# Refining a minibinder against a Rhodococcus anti-anti-sigma factor

A phenylalanine sits on a loop of the anti-anti-sigma factor from *Rhodococcus triatomae*, offering an aromatic ring to a binding partner. The site around it includes loop aspartates and a helical stretch rich in arginine. We start from a minibinder of 63 residues in three helices. Every structure and binding effect here comes from computer prediction, not from measurement.

Target sequence: MTAIATKKVATHDLLAGALASRNHNTCDPSVTIASCATAEFTGVAITPRLVLVSVRGDIDLCSADALRDFARDQCGESTDVLLDLSRVQFFGTAGLAVFTGLERATRGFGRAWALVGGRPVHRLLRAVGQTDLFPCFEALDAALVSLGSRHDAPAARTTP

Starting binder: MDFESLSFEERLRIISELWREEFKEEFREYGISKERQEFYALDYALYFIRNGLYKEAEEFLSN

Here is the predicted structure of the unmutated complex.
């Protein structure tokens, strides 16, 4: 039983901000919001190449597919994705598909992703023996450092 | 326990109860309804049964 009847309609209303940010190629933050019966998802373009996806509530059969689609839609053309699950109260096993989906989508674009897990996420990954399979961190700053080092170009700080 | 000798229904019941116990503190802390608690424990039990992860579940939940 899934309650994904709440489609990503709210995402279209908020994409105007994301489009404006993309059009100017600046660090202008924009917000997309989607929700379903058990969870709310927020996407914030922190920089032109980095989106922070935040989740509150429960990731279960009602919300996992919606999160997967929401996160995948944030990948864009040249965008790293940082998935913040630290406020998730329960993380159901269907949520593992979010991780595999992001891994495939970002790899397909040559981009990276990372996640910040709370206890529910870390517990599942430990229980299935996958703690080292995904780029999971305990804090946003550690995840940001990881994303920076994955895409370090040679130190060409002023080179066009 | 030899899960291979149990019926699917008995495996589901046993593993679901183990997962419910594992989650009980979060269920209480976040006020998760009893109906959702049952579904969430069942979700894990079904996943671990379908993927043949009985050893992993037993080892994790016994620690």
């Amino acid at each position: 039983m899934t309650a994904i009847a709440t489609k990503k309609v709210a995402t279209h209303d908020l994409l105007a901000g994301a489009l404006a940010s993309r059009n100017h190629n600046t660090c202008d933050p924009s917000v997309t919001i989607a929700s379903c019966a058990t969870a709310e998802f927020t996407g914030v373009a922190i920089t032109p190449r980095l989106v922070l996806v935040s989740v509150r509530g429960d990731i279960d059969l009602c919300s996992a597919d919606a999160l997967r689609d929401f996160a995948r839609d944030q990948c864009g053309e040249s965008t790293d994705v940082l998935l913040d699950l630290s406020r998730v109260q329960f993380f159901g096993t269907a949520g593992l598909a979010v991780f595999t989906g992001l891994e495939r989508a970002t790899r397909g674009f040559g981009r990276a992703w990372a996640l910040v897990g709370g206890r529910p996420v870390h517990r599942l990954l430990r229980a299935v023996g996958q703690t080292d399979l995904f780029p999971c961190f305990e804090a946003l700053d550690a995840a940001l450092v990881s994303l920076g080092s994955r895409h370090d170009a040679p130190a060409a700080r002023t080179t066009p | 326990m030899d899960f291979e000798s149990l019926s699917f229904e008995e495996r589901l019941r046993i593993i679901s109860e183990l997962w419910r116990e594992e989650f009980k503190e979060e269920f209480r802390e976040y006020g998760i309804s009893k109906e959702r608690q049952e579904f969430y424990a069942l979700d894990y039990a079904l996943y671990f049964i379908r993927n043949g992860l009985y050893k992993e579940a037993e080892e994790f939940l016994s620690n």

At the outset, the binder's first helix meets the target's Phe90, Arg119 and Arg123. Its second helix runs past the target's Asp58, Asp60, Phe90 and Thr93, and its third reaches Arg123, Arg126 and Ala127. Each trial makes one swap in the running best, which is initially the starting binder.

## 1. Glu29→Lys

When Glu29→Lys is introduced, the predicted complex with the target is essentially no different. Neither side chain keeps a lasting contact with the target from this spot on the binder's first helix, which may be why reversing the charge matters so little. The starting binder remains the running best.

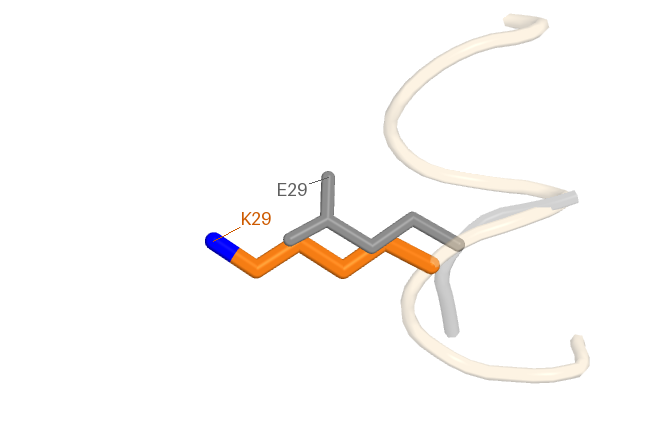
Glu29→Lys, with no target residue near enough to draw; close-ups show the old side chain in gray, the new in orange and target residues in blue. Only one of the repeated predictions is pictured each time, with dashes for its possible hydrogen bonds; the text follows the consensus of the predictions, so the two can differ.

## 2. Ala57→Leu

Swap in Ala57→Leu and the design ends up a stronger predicted binder. Position 57, on the third helix, stays clear of the target before and after, and the binder's Glu22 even loses its salt bridge to the target's Arg123. The contacts do not explain the gain, though leucine might improve the binder's internal packing. Leu57 is carried forward.

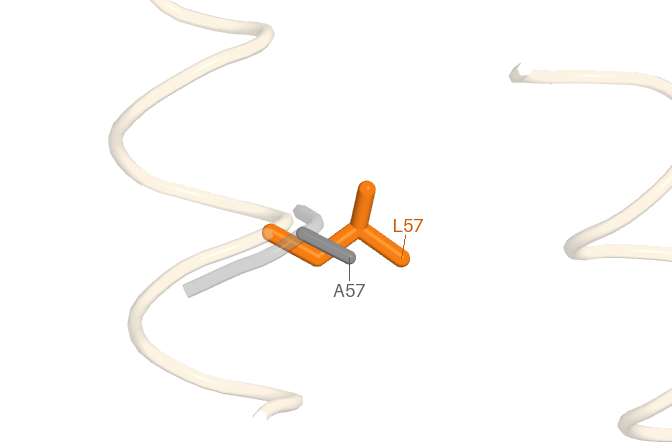
Ala57→Leu, with no target residue close enough to appear.

## 3. Phe60→Val

Phe60→Val likely disfavors complex formation, and by a wide margin. From the binder's third helix, the phenylalanine lies against the target's Arg123, Arg126 and Ala127, whereas valine reaches only Ala127. An aromatic face can rest along an arginine's long side chain, and a short, branched residue is probably a poor substitute. Phe60 stays.

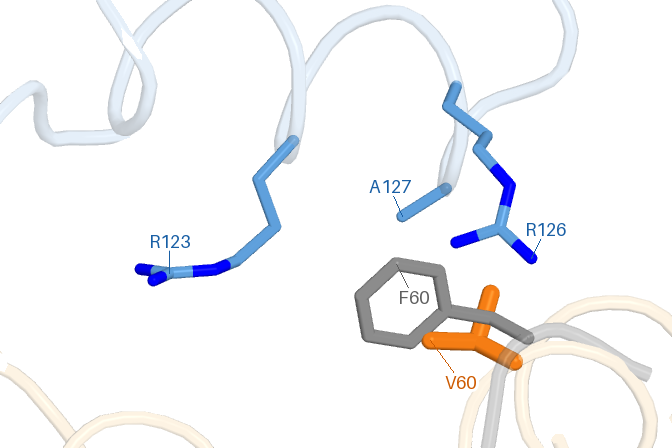
Phe60→Val beside the target's Arg123, Arg126 and Ala127.

## 4. Phe27→Ser

With Phe27→Ser, the modelled complex is much weaker. This first-helix phenylalanine only grazes the target's Phe90, and serine makes no lasting contact. Elsewhere, the binder's Tyr40 loses both its hydrogen bond and its packing with the target's Asp60. The ring at 27 may therefore brace other interface residues, and it is retained.

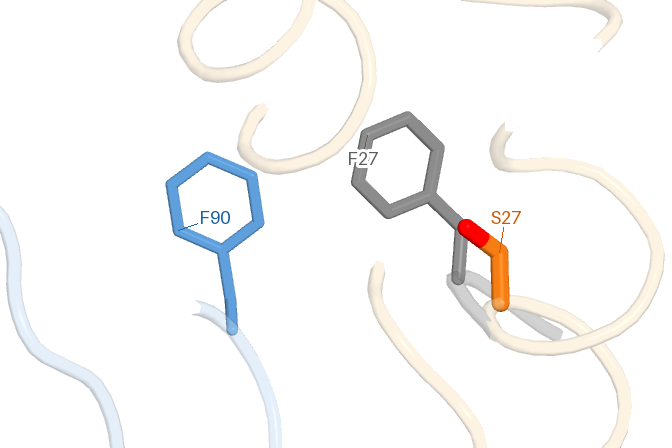
Phe27→Ser near the target's Phe90.

## 5. Tyr30→Phe

Swap in Tyr30→Phe and the design is expected to bind much like the running best. Either ring, projecting from the first helix, rests against the target's Gln89. The tyrosine hydroxyl is all that is removed, so it seems to add little here. Tyr30 is left in place.

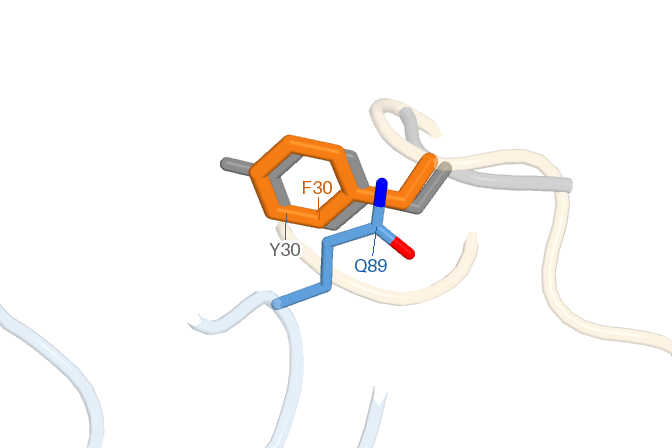
Tyr30→Phe next to the target's Gln89.

## 6. Glu26→Asp

Glu26→Asp likely favors complex formation. The shorter acid on the first helix keeps the salt bridges to the target's Arg119 and Arg123, and the binder's Glu29 now pairs with Arg119 too. Aspartate may hold these arginines where the neighboring acid can join in. Asp26 joins Leu57 in the running best.

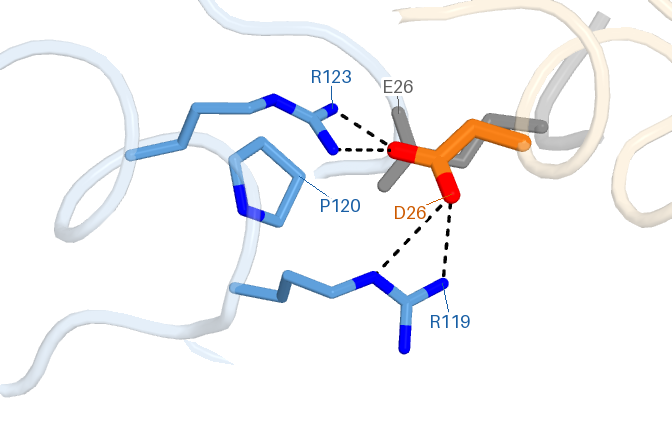
Glu26→Asp with the target's Arg119, Pro120 and Arg123.

## 7. Tyr40→Gln

When Tyr40→Gln is introduced, the predicted complex is far weaker. From the second helix, tyrosine hydrogen-bonds to the target's Asp58 and Asp60 while nestling against both and against Phe90. Glutamine keeps only the Phe90 contact. The binder's Phe23 and Tyr44 also lose touch with Phe90, although its Arg36 moves against that ring.

Glutamine can donate hydrogen bonds, but it apparently lacks the reach and shape to do so here. Tyr40 stays.

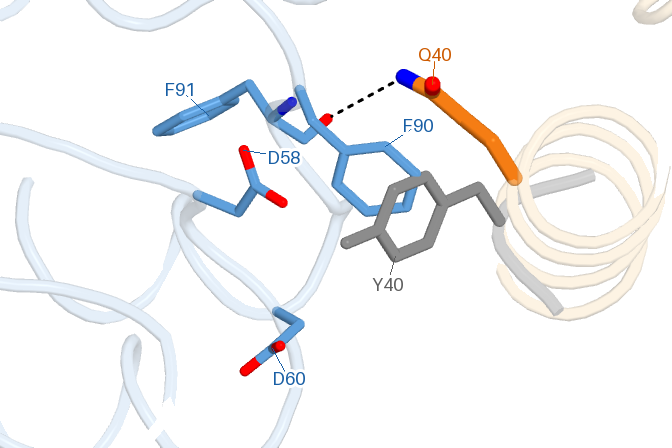
Tyr40→Gln among the target's Asp58, Asp60, Phe90 and Phe91.

## 8. Phe60→His

Swap in Phe60→His and the design ends up a weaker predicted binder. Like valine, histidine touches the target's Ala127 but gives up Arg123 and Arg126. Its ring is smaller and more polar than phenylalanine's, which suggests that aromatic character alone is not enough to span this patch. The swap is dropped.

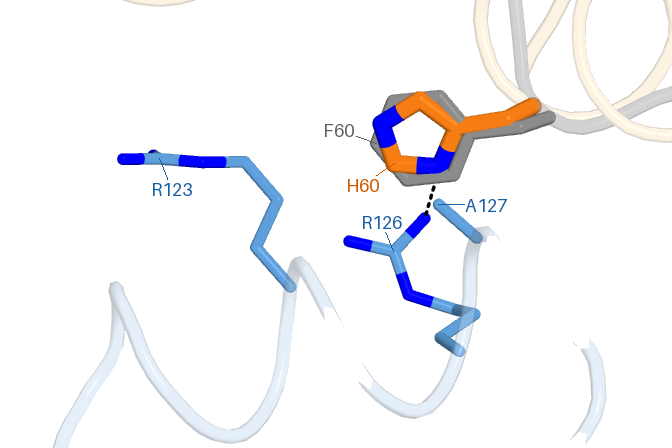
Phe60→His beside the target's Arg123, Arg126 and Ala127.

## 9. Phe27→Glu

Phe27→Glu likely disfavors complex formation, and strongly. The light touch on the target's Phe90 disappears, and the binder's Tyr40 again lets go of the target's Asp60, this time losing its packing against Asp58 as well. Serine and glutamate differ in size and charge yet disturb the same tyrosine, so the missing ring is the probable cause. Phe27 is kept.

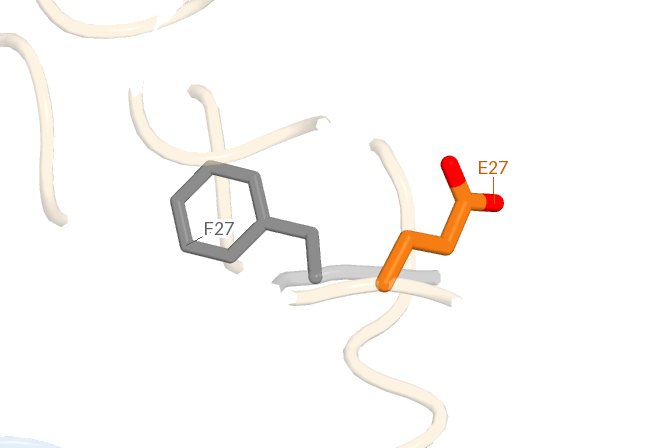
Phe27→Glu, with the old binder laid onto the new pose and no target residue near enough to draw.

## 10. Phe23→Trp

With Phe23→Trp, the computed complex is weaker. This first-helix position touches the target's Phe90 and Arg123. Tryptophan keeps both and adds Pro120, while the binder's Phe27 settles more firmly against Phe90. Extra contact need not mean a better fit, and the larger ring may crowd the space. Phe23 remains.

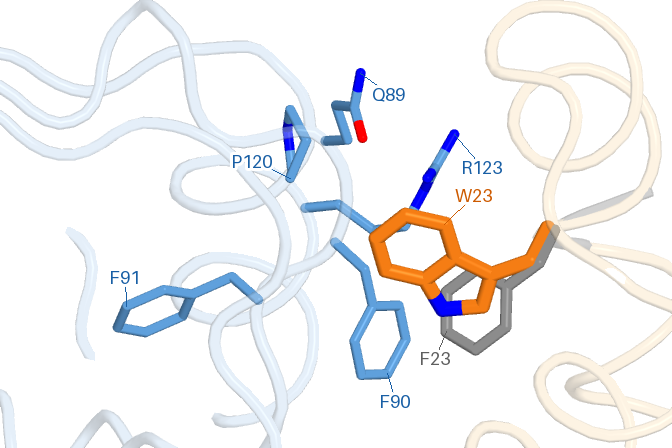
Phe23→Trp amid the target's Gln89, Phe90, Phe91, Pro120 and Arg123.

## 11. Phe23→Gln

Swap in Phe23→Gln and the design is predicted to bind more weakly. Glutamine stays against the target's Arg123 but leaves Phe90, and the binder's Trp19 replaces its Glu22 in packing along Arg123. A polar amide may be poorly suited to a spot that a greasy side chain used to fill. The running best is unchanged.

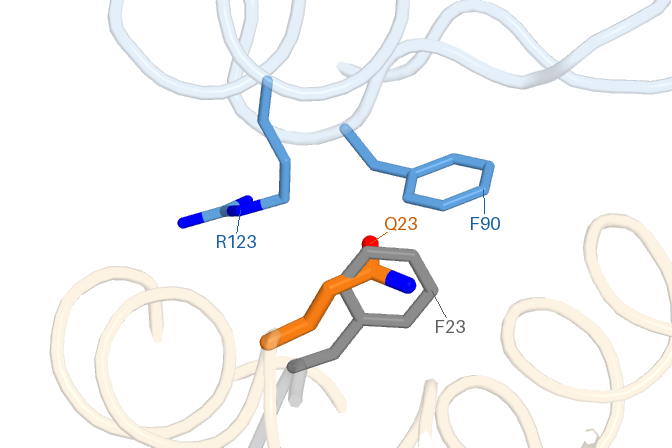
Phe23→Gln with the target's Phe90 and Arg123.

## 12. Phe60→Met

Phe60→Met is expected to disfavor complex formation sharply. Methionine is long and hydrophobic, yet it too contacts only the target's Ala127. Valine, histidine and methionine all fail to hold Arg123 and Arg126, pointing to a need for phenylalanine's broad, flat, nonpolar face. The binder keeps Phe60.

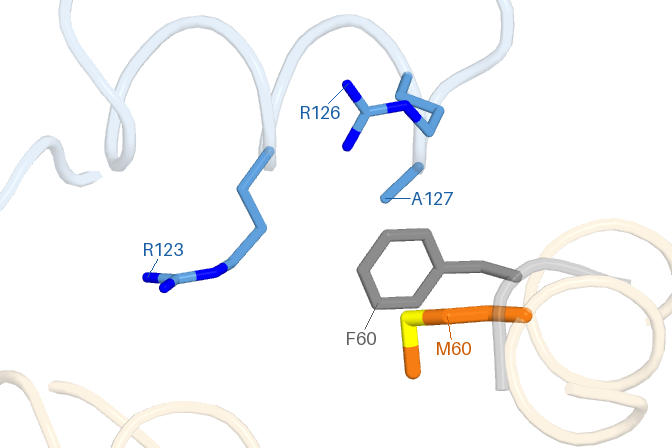
Phe60→Met beside the target's Arg123, Arg126 and Ala127.

## 13. Tyr47→Lys

When Tyr47→Lys is introduced, the modelled complex is weaker. The second-helix tyrosine covers the target's Thr93, Leu96 and Val128, while lysine touches only Thr93. The binder's Tyr40 also loses its hold on the target's Asp60. A slender, charged side chain is probably a poor cover for this largely nonpolar patch, and Tyr47 stays.

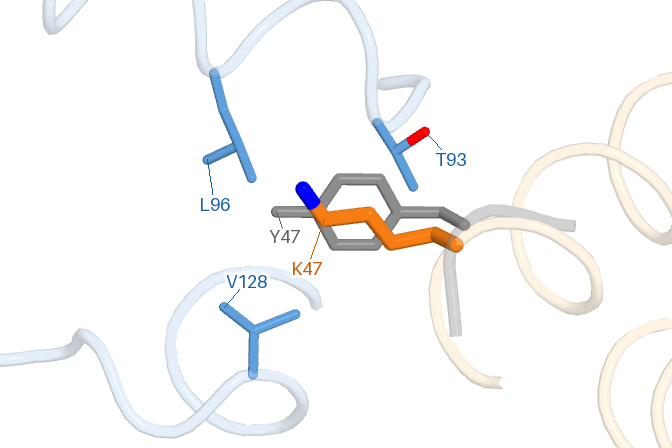
Tyr47→Lys facing the target's Thr93, Leu96 and Val128.

## 14. Phe23→Tyr

Swap in Phe23→Tyr and the design ends up a much weaker predicted binder. Tyrosine keeps the target's Phe90 and Arg123 and extends to Pro120, while the binder's Trp19 gains contact with Arg123. As with tryptophan, reaching Pro120 accompanies a loss. The hydroxyl may be pushed into a tight space with no hydrogen-bond partner, though the contacts alone do not explain the size of the drop. The swap is set aside.

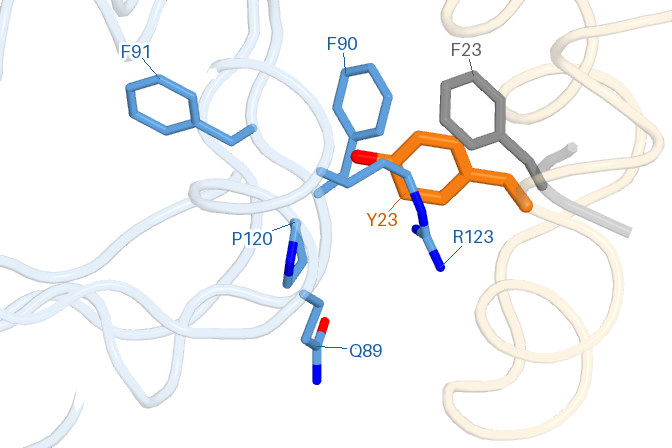
Phe23→Tyr amid the target's Gln89, Phe90, Phe91, Pro120 and Arg123.

## 15. Phe23→Met

Phe23→Met likely leaves complex formation about as it was. Methionine preserves the contacts with the target's Phe90 and Arg123, and the binder's Trp19 also comes to rest on Arg123. This position seems to accept a flexible, nonpolar chain in place of a ring. With no clear gain, Phe23 stays.

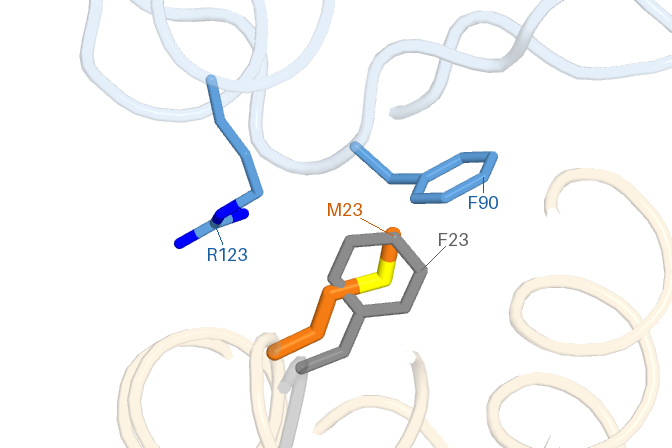
Phe23→Met with the target's Phe90 and Arg123.

## 16. Ala41→Val

When Ala41→Val is introduced, the predicted complex is tighter. Neither residue makes lasting contact with the target, so the contacts offer no explanation. Position 41 follows the binder's Tyr40 on the second helix, and a little more nonpolar bulk might steady that region. Val41 joins Asp26 and Leu57 in the running best.

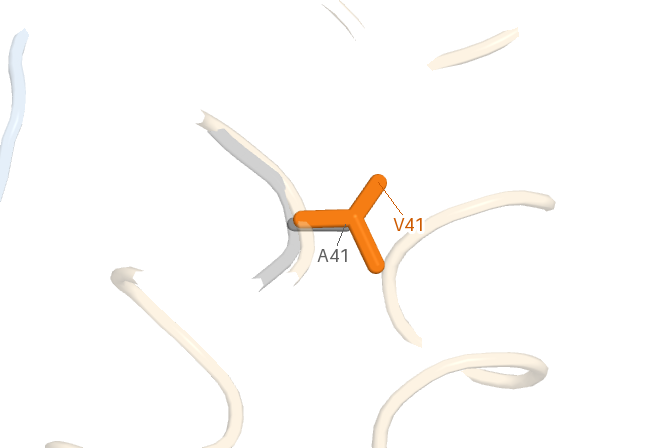
Ala41→Val, with no target residue close enough to appear.

## 17. Tyr40→Gly

Swap in Tyr40→Gly and the design is expected to be a weaker binder. Glycine loses the hydrogen bonds and packing with the target's Asp58 and Asp60 and only skims Phe90, while the binder's Phe27 leans more closely on that ring. Glutamine also lost both aspartates, which suggests that tyrosine's link to them is valuable. Tyr40 is retained.

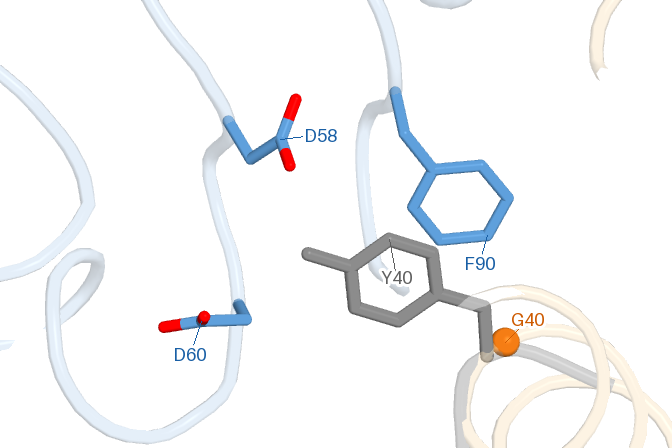
Tyr40→Gly near the target's Asp58, Asp60 and Phe90.

## 18. Phe23→Leu

Phe23→Leu likely leaves complex formation largely unaffected. Leucine keeps the target's Arg123 but loses Phe90, just as glutamine did. Since only glutamine weakens the prediction, its polarity is a more plausible cause than the lost contact. Phe23 stays in the running best.

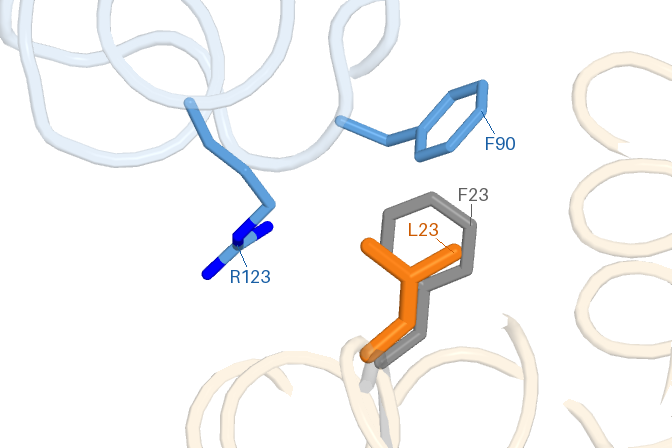
Phe23→Leu with the target's Phe90 and Arg123.

## The final design

The best design overall carries Glu26→Asp, Ala41→Val and Ala57→Leu. It is predicted to bind far better than the starting binder, and its interface is modelled with confidence.

Final binder: MDFESLSFEERLRIISELWREEFKEDFREYGISKERQEFYVLDYALYFIRNGLYKELEEFLSN

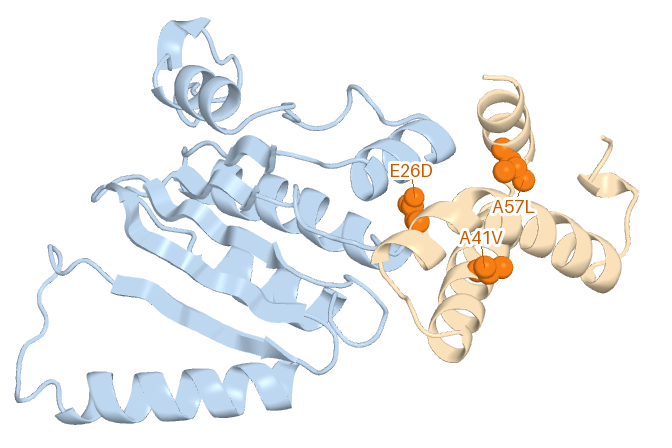
The whole final complex, with the target in pale blue, the binder in pale orange and the side chains that differ from the start as orange spheres.

## What this target wants from a binder

The predictions favor aromatic side chains matched to their surroundings. The binder's Tyr40 links the target's Asp58, Asp60 and Phe90, apparently supported by the binder's Phe27. Phenylalanine at binder position 60 spans the target's Arg123, Arg126 and Ala127, and tyrosine is preferred to lysine at 47, by the target's Thr93. The binder's Asp43, Tyr44 and Phe48 also line the interface, but no trial tests them.

Binder position 23 suits a nonpolar residue no larger than phenylalanine, with methionine and leucine doing about as well. Position 30 takes tyrosine or phenylalanine. Opposite the target's Arg119 and Arg123, the predictions favor aspartate over glutamate at 26, with the binder's Glu22 and Glu29 adding salt bridges. They also favor valine at 41 and leucine at 57 over alanine, although neither contacts the target.

The changes predicted to cost binding, and so to avoid, are removing the ring at 27, 40 or 47, replacing phenylalanine at 60 with a smaller or more flexible residue, and putting a polar or oversized side chain at 23.